Side chains and predicted binding in a nanobody against MlaB

The target was MlaB, a putative phospholipid ABC transporter-binding protein from Morganellaceae.

Target sequence: MGESLIWEKTGQTLILKGALDRDSLLPLWQQKEKLLADIDSINVSKLEYVDSTGLALLVRFKHHMQKRGDKLHFSGIDERLNTLITLYDLQEMIIDS

Starting nanobody, numbered sequentially along the chain: EVQLVESGGGLVQPGGSLRLSCAASGFTFSKTSMSWVRQAPGKGLEWIGRIYADGHAYYNPSLQSLVTISRDNSKNTLYLQMNSLRAEDTATYYCARIRRRYWGPDDYWGQGTTVTVSS

The predicted pose of the binder on its target:
Amino acid sequence: MGESLIWEKTGQTLILKGALDRDSLLPLWQQKEKLLADIDSINVSKLEYVDSTGLALLVRFKHHMQKRGDKLHFSGIDERLNTLITLYDLQEMIIDS
Amino acid sequence: EVQLVESGGGLVQPGGSLRLSCAASGFTFSKTSMSWVRQAPGKGLEWIGRIYADGHAYYNPSLQSLVTISRDNSKNTLYLQMNSLRAEDTATYYCARIRRRYWGPDDYWGQGTTVTVSS
């Protein structure tokens, strides 16, 4: 059984681990301003589970950074997460081409 | 102490290609996003592009067909490949560690390397 949601910074990357979902995301959201101040990338390769609310949070983080003139990069997107992103038609918002 | 040293500039003919290098030291290069910026004579600074720690890059749309940014984390080196050069690409090119797309007090810059595109 994995932990709900944990994260760590390395360099300018925020690494997310565990579950990013409706039940787990609130502590991350509450620290949004602090966490996003020094990063330009979020690595999602260690997420075991993501729901639509978790994806919406990632979109909101990207929007928050964009208002500052920054382009937030998402790295480590695997096939299962890509399928979910595609299901909700969020490719242009989350995937860098 | 952060140091960024650009090299590879020089005289090149229109239509030519050039690869600039930036040697980085004094910080953990492999975990740091890097940028290229240029300044043509008598003009303001023009952002060229940014490369993330994982090697993905994004560019100024007006330049994206002409430039490619890459990095070699094992050598602490940032690169700018430029192709199909034109006279308006004459500029001093700077390697930079810029937290955001616009410049600020925590930014670090090299001394620059000059590229002249002329017959």

All structures and binding effects described here were predicted by computation, and none was measured.

The first step put aspartate in place of the binder's His56 and phenylalanine in place of its Tyr102. This variant was predicted to engage the target far less strongly than the starting design, which remained the reference, the best design so far. His56, in CDR2, had rested against target His73 and Asp96, while Tyr102, in CDR3, had only grazed target Arg68. The variant could not be placed reliably on MlaB. Repulsion from Asp96 was a plausible cause, although this step could not separate the two swaps.

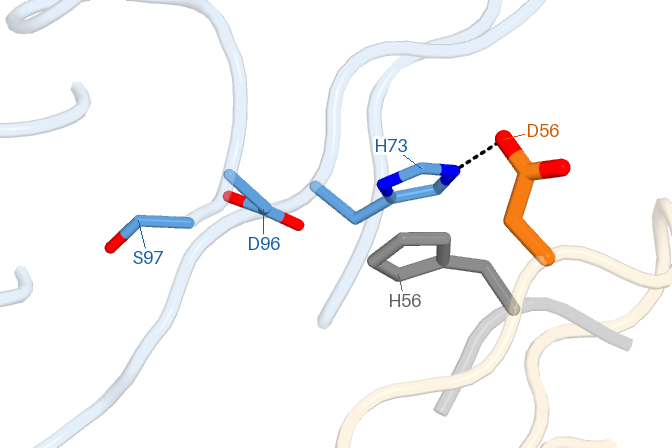
Aspartate (orange) in place of binder His56 (gray), with target His73, Asp96 and Ser97 in blue. Here and below, any dashes link polar atoms that lie close in one sampled model; the description keeps to bonds found in a majority of the models.

The second step put isoleucine in place of Asp54 in CDR2. By prediction, this variant bound far less strongly than the reference and was set aside. Asp54 had hydrogen-bonded to target His73 and lain against Ser75, both strand residues. No dependable binding geometry emerged with isoleucine, perhaps because a branched hydrocarbon could not replace that hydrogen bond.

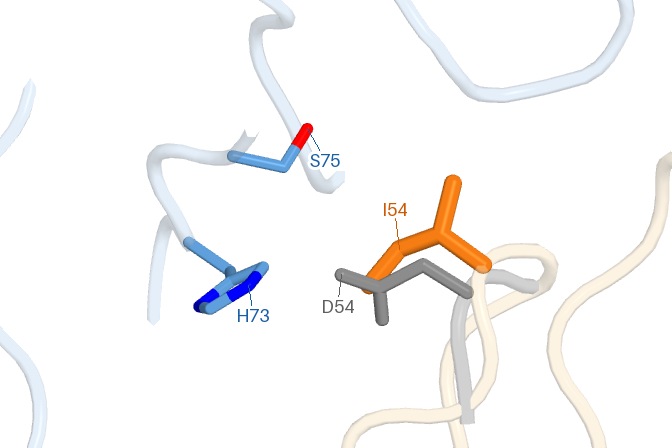
Isoleucine in place of binder Asp54, with target His73 and Ser75.

The third step put tyrosine in place of Thr32 in CDR1. The swap boosted predicted affinity, and this design became the reference. Threonine had scarcely reached target Gln12, whereas tyrosine lay against both Gly11 and Gln12. The larger ring probably covered more of this target loop. Elsewhere, binder Arg101 gained a backbone hydrogen bond to target Asp70.

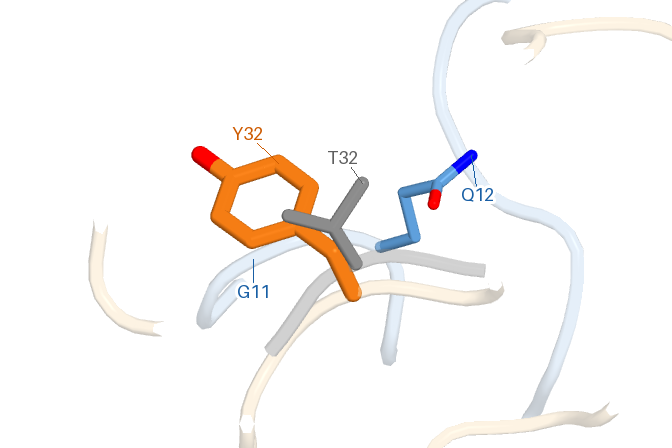
Tyrosine in place of binder Thr32, with target Gly11 and Gln12.

The fourth step put glutamine in place of the binder's Asp54 and valine in place of Arg100 in CDR3. The modelled variant engaged the target far less strongly than the reference did, and neither swap was kept. Gln54 still touched target Ser75, but hydrogen-bonded to Thr13 instead of His73. Arg100, though close to the like charge of target Arg68, had formed a salt bridge with Asp70 and a hydrogen bond to the backbone of Ala37. Valine merely leaned on Asp70, and binder Arg101 lost its bond to that residue. Lost polar contacts at either site could have been responsible.

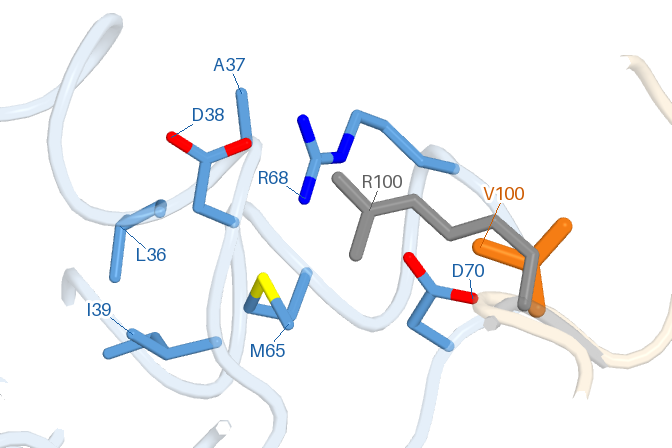
Valine in place of binder Arg100, with target residues including Ala37, Arg68 and Asp70.

The fifth step put aspartate in place of the binder's His56, this time alone. The variant was expected to bind far less strongly, so the reference stood. Histidine had sat against target His73, Asp96 and Ser97, and aspartate gave no trustworthy complex. This swap was thus enough to cause a large loss, probably by removing the ring and bringing a negative charge near Asp96.

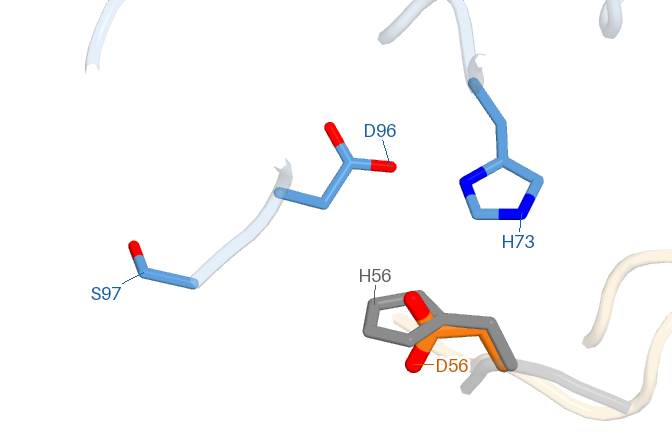
Aspartate in place of binder His56, with target His73, Asp96 and Ser97.

The sixth step combined aspartate in place of His56 with asparagine in place of Tyr58, both in CDR2. The pair severely compromised computed affinity and was dropped. Tyr58 had rested on target Lys71, but the variant's position was too uncertain to assign new contacts. Since Asp56 alone had already caused a large loss, the step showed only that asparagine did not rescue it.

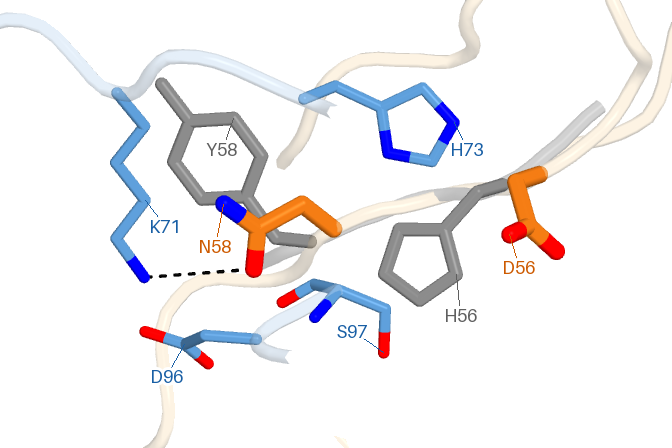
Aspartate and asparagine in place of binder His56 and Tyr58, with target Lys71, His73, Asp96 and Ser97.

The seventh step put aspartate in place of Ala53 and arginine in place of Tyr58, again in CDR2. This variant was predicted to engage the target far less strongly than the reference and was discarded. Ala53 had only brushed target Thr13, and Tyr58 had lain along target Lys71. No reliable arrangement was found after the swaps. Arginine may have repelled Lys71, or aspartate may have fitted poorly where a small alanine had been.

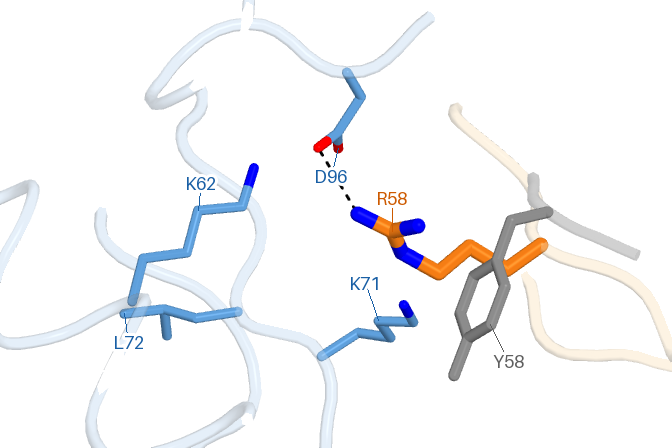
Arginine in place of binder Tyr58, with target Lys62, Lys71, Leu72 and Asp96.

The eighth step put glutamate in place of the binder's His56. In the calculation it bound far less strongly, leaving the reference unchanged. Histidine's contacts with target His73, Asp96 and Ser97 gave way to a poorly defined complex. A longer acid thus fared like the shorter one, consistent with repulsion from Asp96 or a need for the ring.

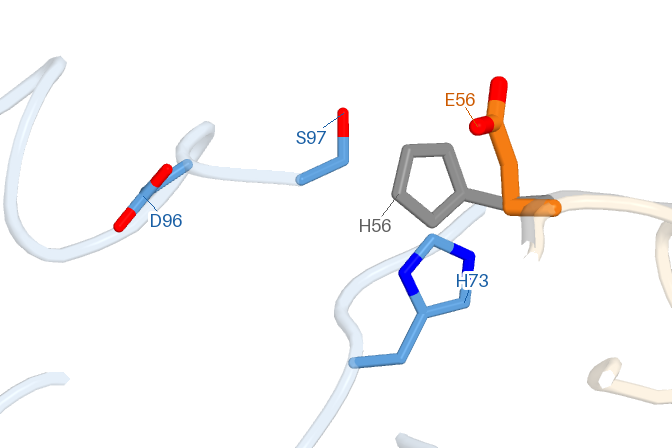
Glutamate in place of binder His56, with target His73, Asp96 and Ser97.

The ninth step put lysine in place of the binder's Asp54. The swap greatly compromised predicted affinity and was not kept. Aspartate had contacted target His73 and Ser75, whereas lysine yielded no credible placement. Isoleucine and lysine had now each fared badly alone, as had glutamine in a pair, suggesting that this site suited a short, negatively charged hydrogen-bond acceptor.

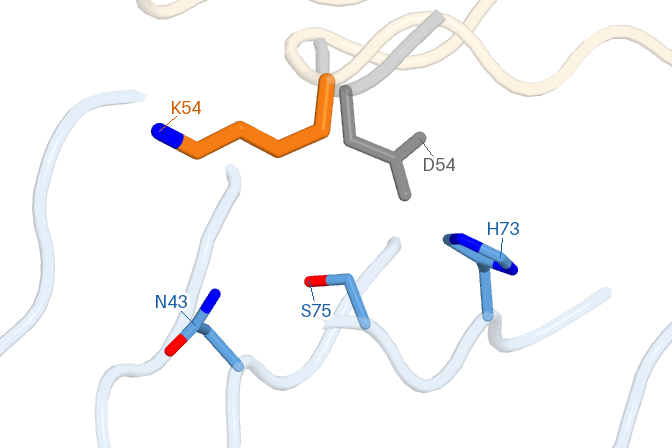
Lysine in place of binder Asp54, with target Asn43, His73 and Ser75.

The tenth step put aspartate in place of Lys31 in CDR1 and glutamine in place of Arg100 in CDR3. The modelled variant engaged the target more strongly than the reference did and replaced it. Asp31 touched target Thr10 without lysine's hydrogen bond, while keeping the backbone-to-backbone bond with Gln12. Gln100 gave up arginine's bonds to target Ala37 and Asp70, but settled against Asp40, Asp70 and Lys71 and hydrogen-bonded to the Lys71 backbone. Binder Tyr52 lost its own bond to that backbone, and binder Arg101 its bond to Asp70. Removing a positive charge near target Arg68 may have helped, but neither swap was tested alone.

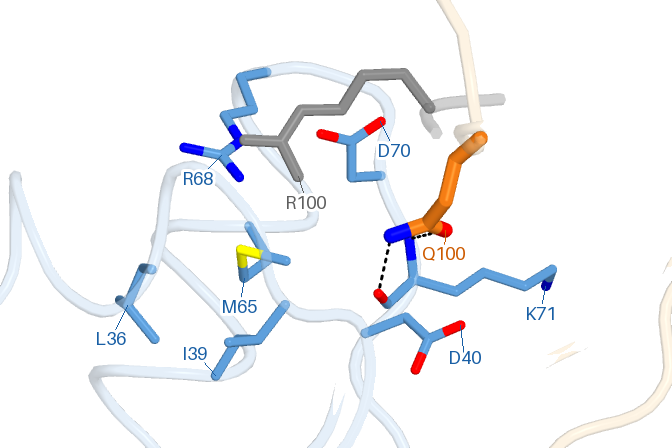
Glutamine in place of binder Arg100, with target residues including Asp40, Arg68, Asp70 and Lys71.

The eleventh step put glutamine in place of the binder's Tyr58 and glycine in place of its Gln100. This variant was expected to bind less strongly and was set aside. Position 58 still met target Lys71, but glycine lost Gln100's contacts apart from a faint touch on target Asp70. Binder Arg50 gained a salt bridge to Asp70, and binder Tyr52 regained its bond to the Lys71 backbone. These apparently did not make up for the two smaller side chains.

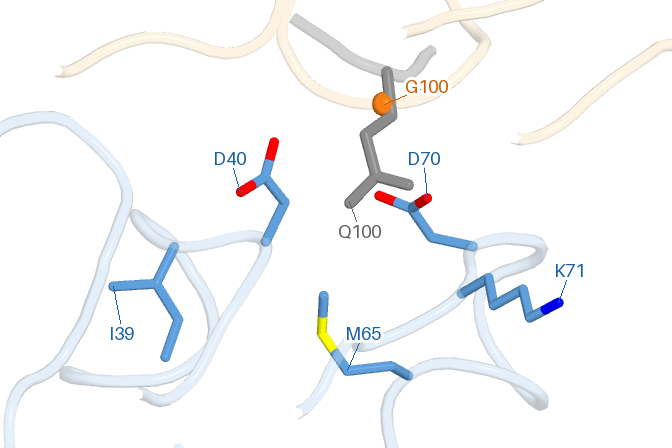
Glycine in place of binder Gln100, with target residues including Asp40, Asp70 and Lys71.

The twelfth step put asparagine in place of the binder's Asp31 and glutamine in place of Arg50 in CDR2. The pair sharply compromised computed affinity, so the reference stood. Asn31 kept the same contacts with target Thr10 and Gln12, while Gln50 made only a hydrogen bond to target Asp40, where arginine had formed a salt bridge. The lost charge pair was the likelier cause, although position 31 also lost its charge.

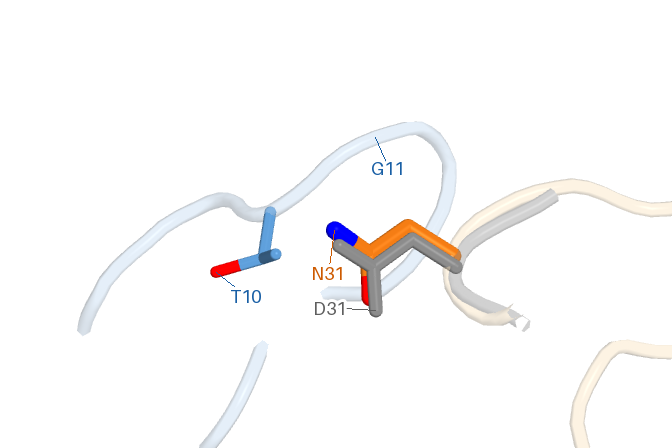
Asparagine in place of binder Asp31, with target Thr10 and Gly11.

The thirteenth step put threonine in place of both Asp31 in CDR1 and Ala57 in CDR2. The variant was predicted to engage the target less strongly than the reference and was dropped. Thr31 preserved the contacts with target Thr10 and Gln12, and position 57 had no consistent contact with MlaB before or after. The contacts did not explain this loss.

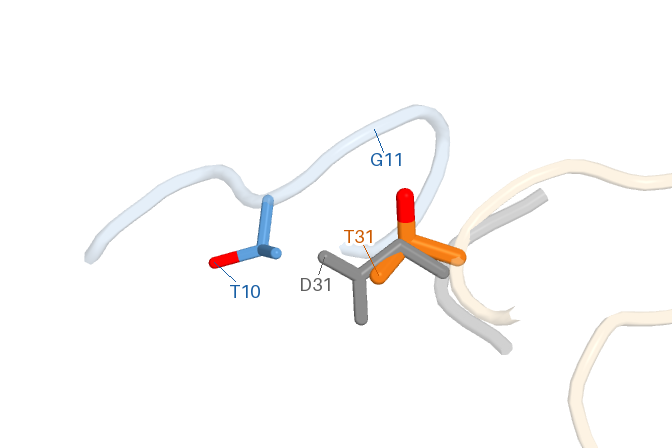
Threonine in place of binder Asp31, with target Thr10 and Gly11.

The fourteenth step put leucine in place of Arg99 and histidine in place of Gln100, both in CDR3. By prediction, this variant bound less strongly, and neither swap was retained. Arg99 had lacked a stable partner, whereas leucine lay against target Gln12, Asp38 and Ile39. His100 hydrogen-bonded to target Arg68 and Asp70 but lost glutamine's contacts with Asp40 and Lys71. Binder Asp31 also lost its backbone bond with target Gln12, so the new contacts may have displaced more useful ones.

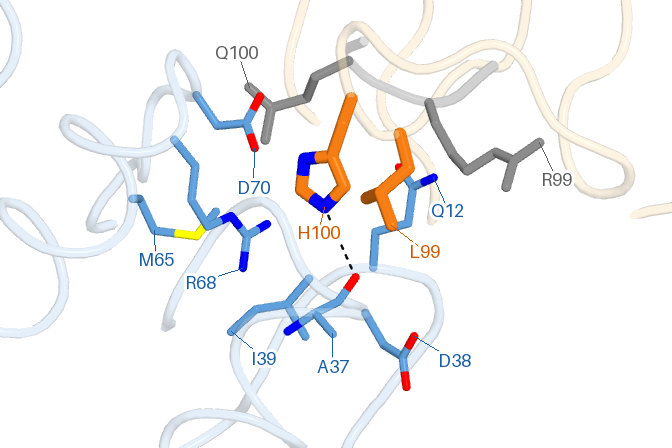
Leucine and histidine in place of binder Arg99 and Gln100, with target residues including Gln12, Asp38, Arg68 and Asp70.

The fifteenth step put histidine in place of Tyr52 in CDR2 and lysine in place of Arg99 in CDR3. The swaps compromised modelled affinity and were discarded. Histidine rested on target Asp40 and His73 as tyrosine had, and neither residue at position 99 held a lasting contact. The smaller ring may have covered less surface, but the contacts gave no clear reason.

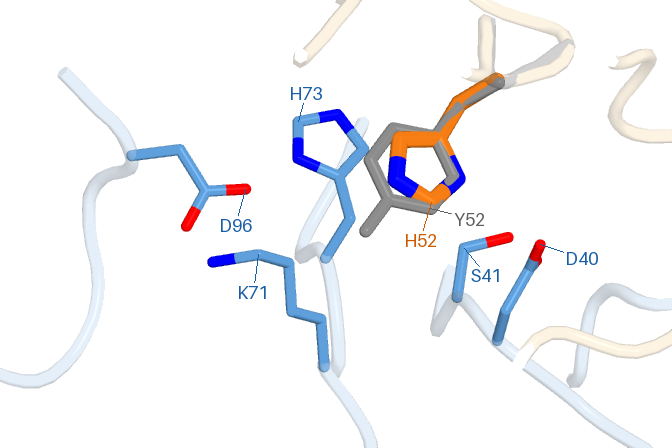
Histidine in place of binder Tyr52, with target residues including Asp40, Lys71 and His73.

The sixteenth step put aspartate in place of Tyr58 in CDR2 and methionine in place of Ile98 in CDR3. The variant was computed to engage the target more strongly than the reference did and took its place. Asp58 kept tyrosine's contact with target Lys71 and added a salt bridge to it, despite lying near the like charge of target Asp96. Ile98 had hardly reached target Gln12, whereas Met98 and its neighbour Arg99 both formed backbone hydrogen bonds to it. The charge pair, the backbone bonds or both could have produced the gain.

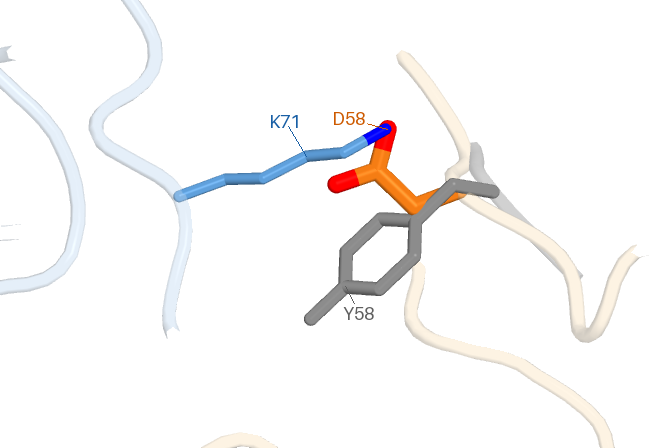
Aspartate in place of binder Tyr58, with target Lys71.

This design was the best overall, with a confidently modelled interface and far stronger predicted binding than the start. It differed from the start at Asp31, Tyr32, Asp58, Met98 and Gln100.

Final nanobody: EVQLVESGGGLVQPGGSLRLSCAASGFTFSDYSMSWVRQAPGKGLEWIGRIYADGHADYNPSLQSLVTISRDNSKNTLYLQMNSLRAEDTATYYCARMRQRYWGPDDYWGQGTTVTVSS

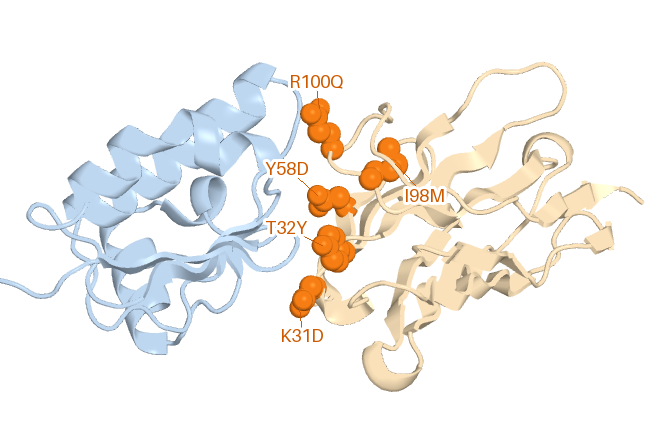
The final complex, with MlaB in pale blue, the nanobody in pale orange and the side chains that differ from the start as orange spheres.

The predictions favored a binder that held the target loop around Gln12 through backbone hydrogen bonds from positions 31, 33, 98 and 99, with a tyrosine ring at 32, the only swap to give a gain alone. In CDR2 they favored arginine at 50, which paired with target Asp40 earlier and Asp70 in the final model, and tyrosine at 52, aspartate at 54 and histidine at 56 around target His73. They also favored aspartate at 58 opposite target Lys71, aspartate at 31, methionine at 98 and a neutral, polar glutamine at 100, although the last was not among the final model's main contacts. These four preferences, like those at 50 and 52, rested on paired swaps.

The predictions weighed most clearly against an acid at binder position 56 and a hydrophobic or positive side chain at 54. Less directly, they weighed against removing the charge at 50, or combining an acid at 53 with a positive charge at 58. Charge appeared to need matching site by site, since an acid near target Asp96 was accepted at 58, where it could pair with Lys71, but not at 56.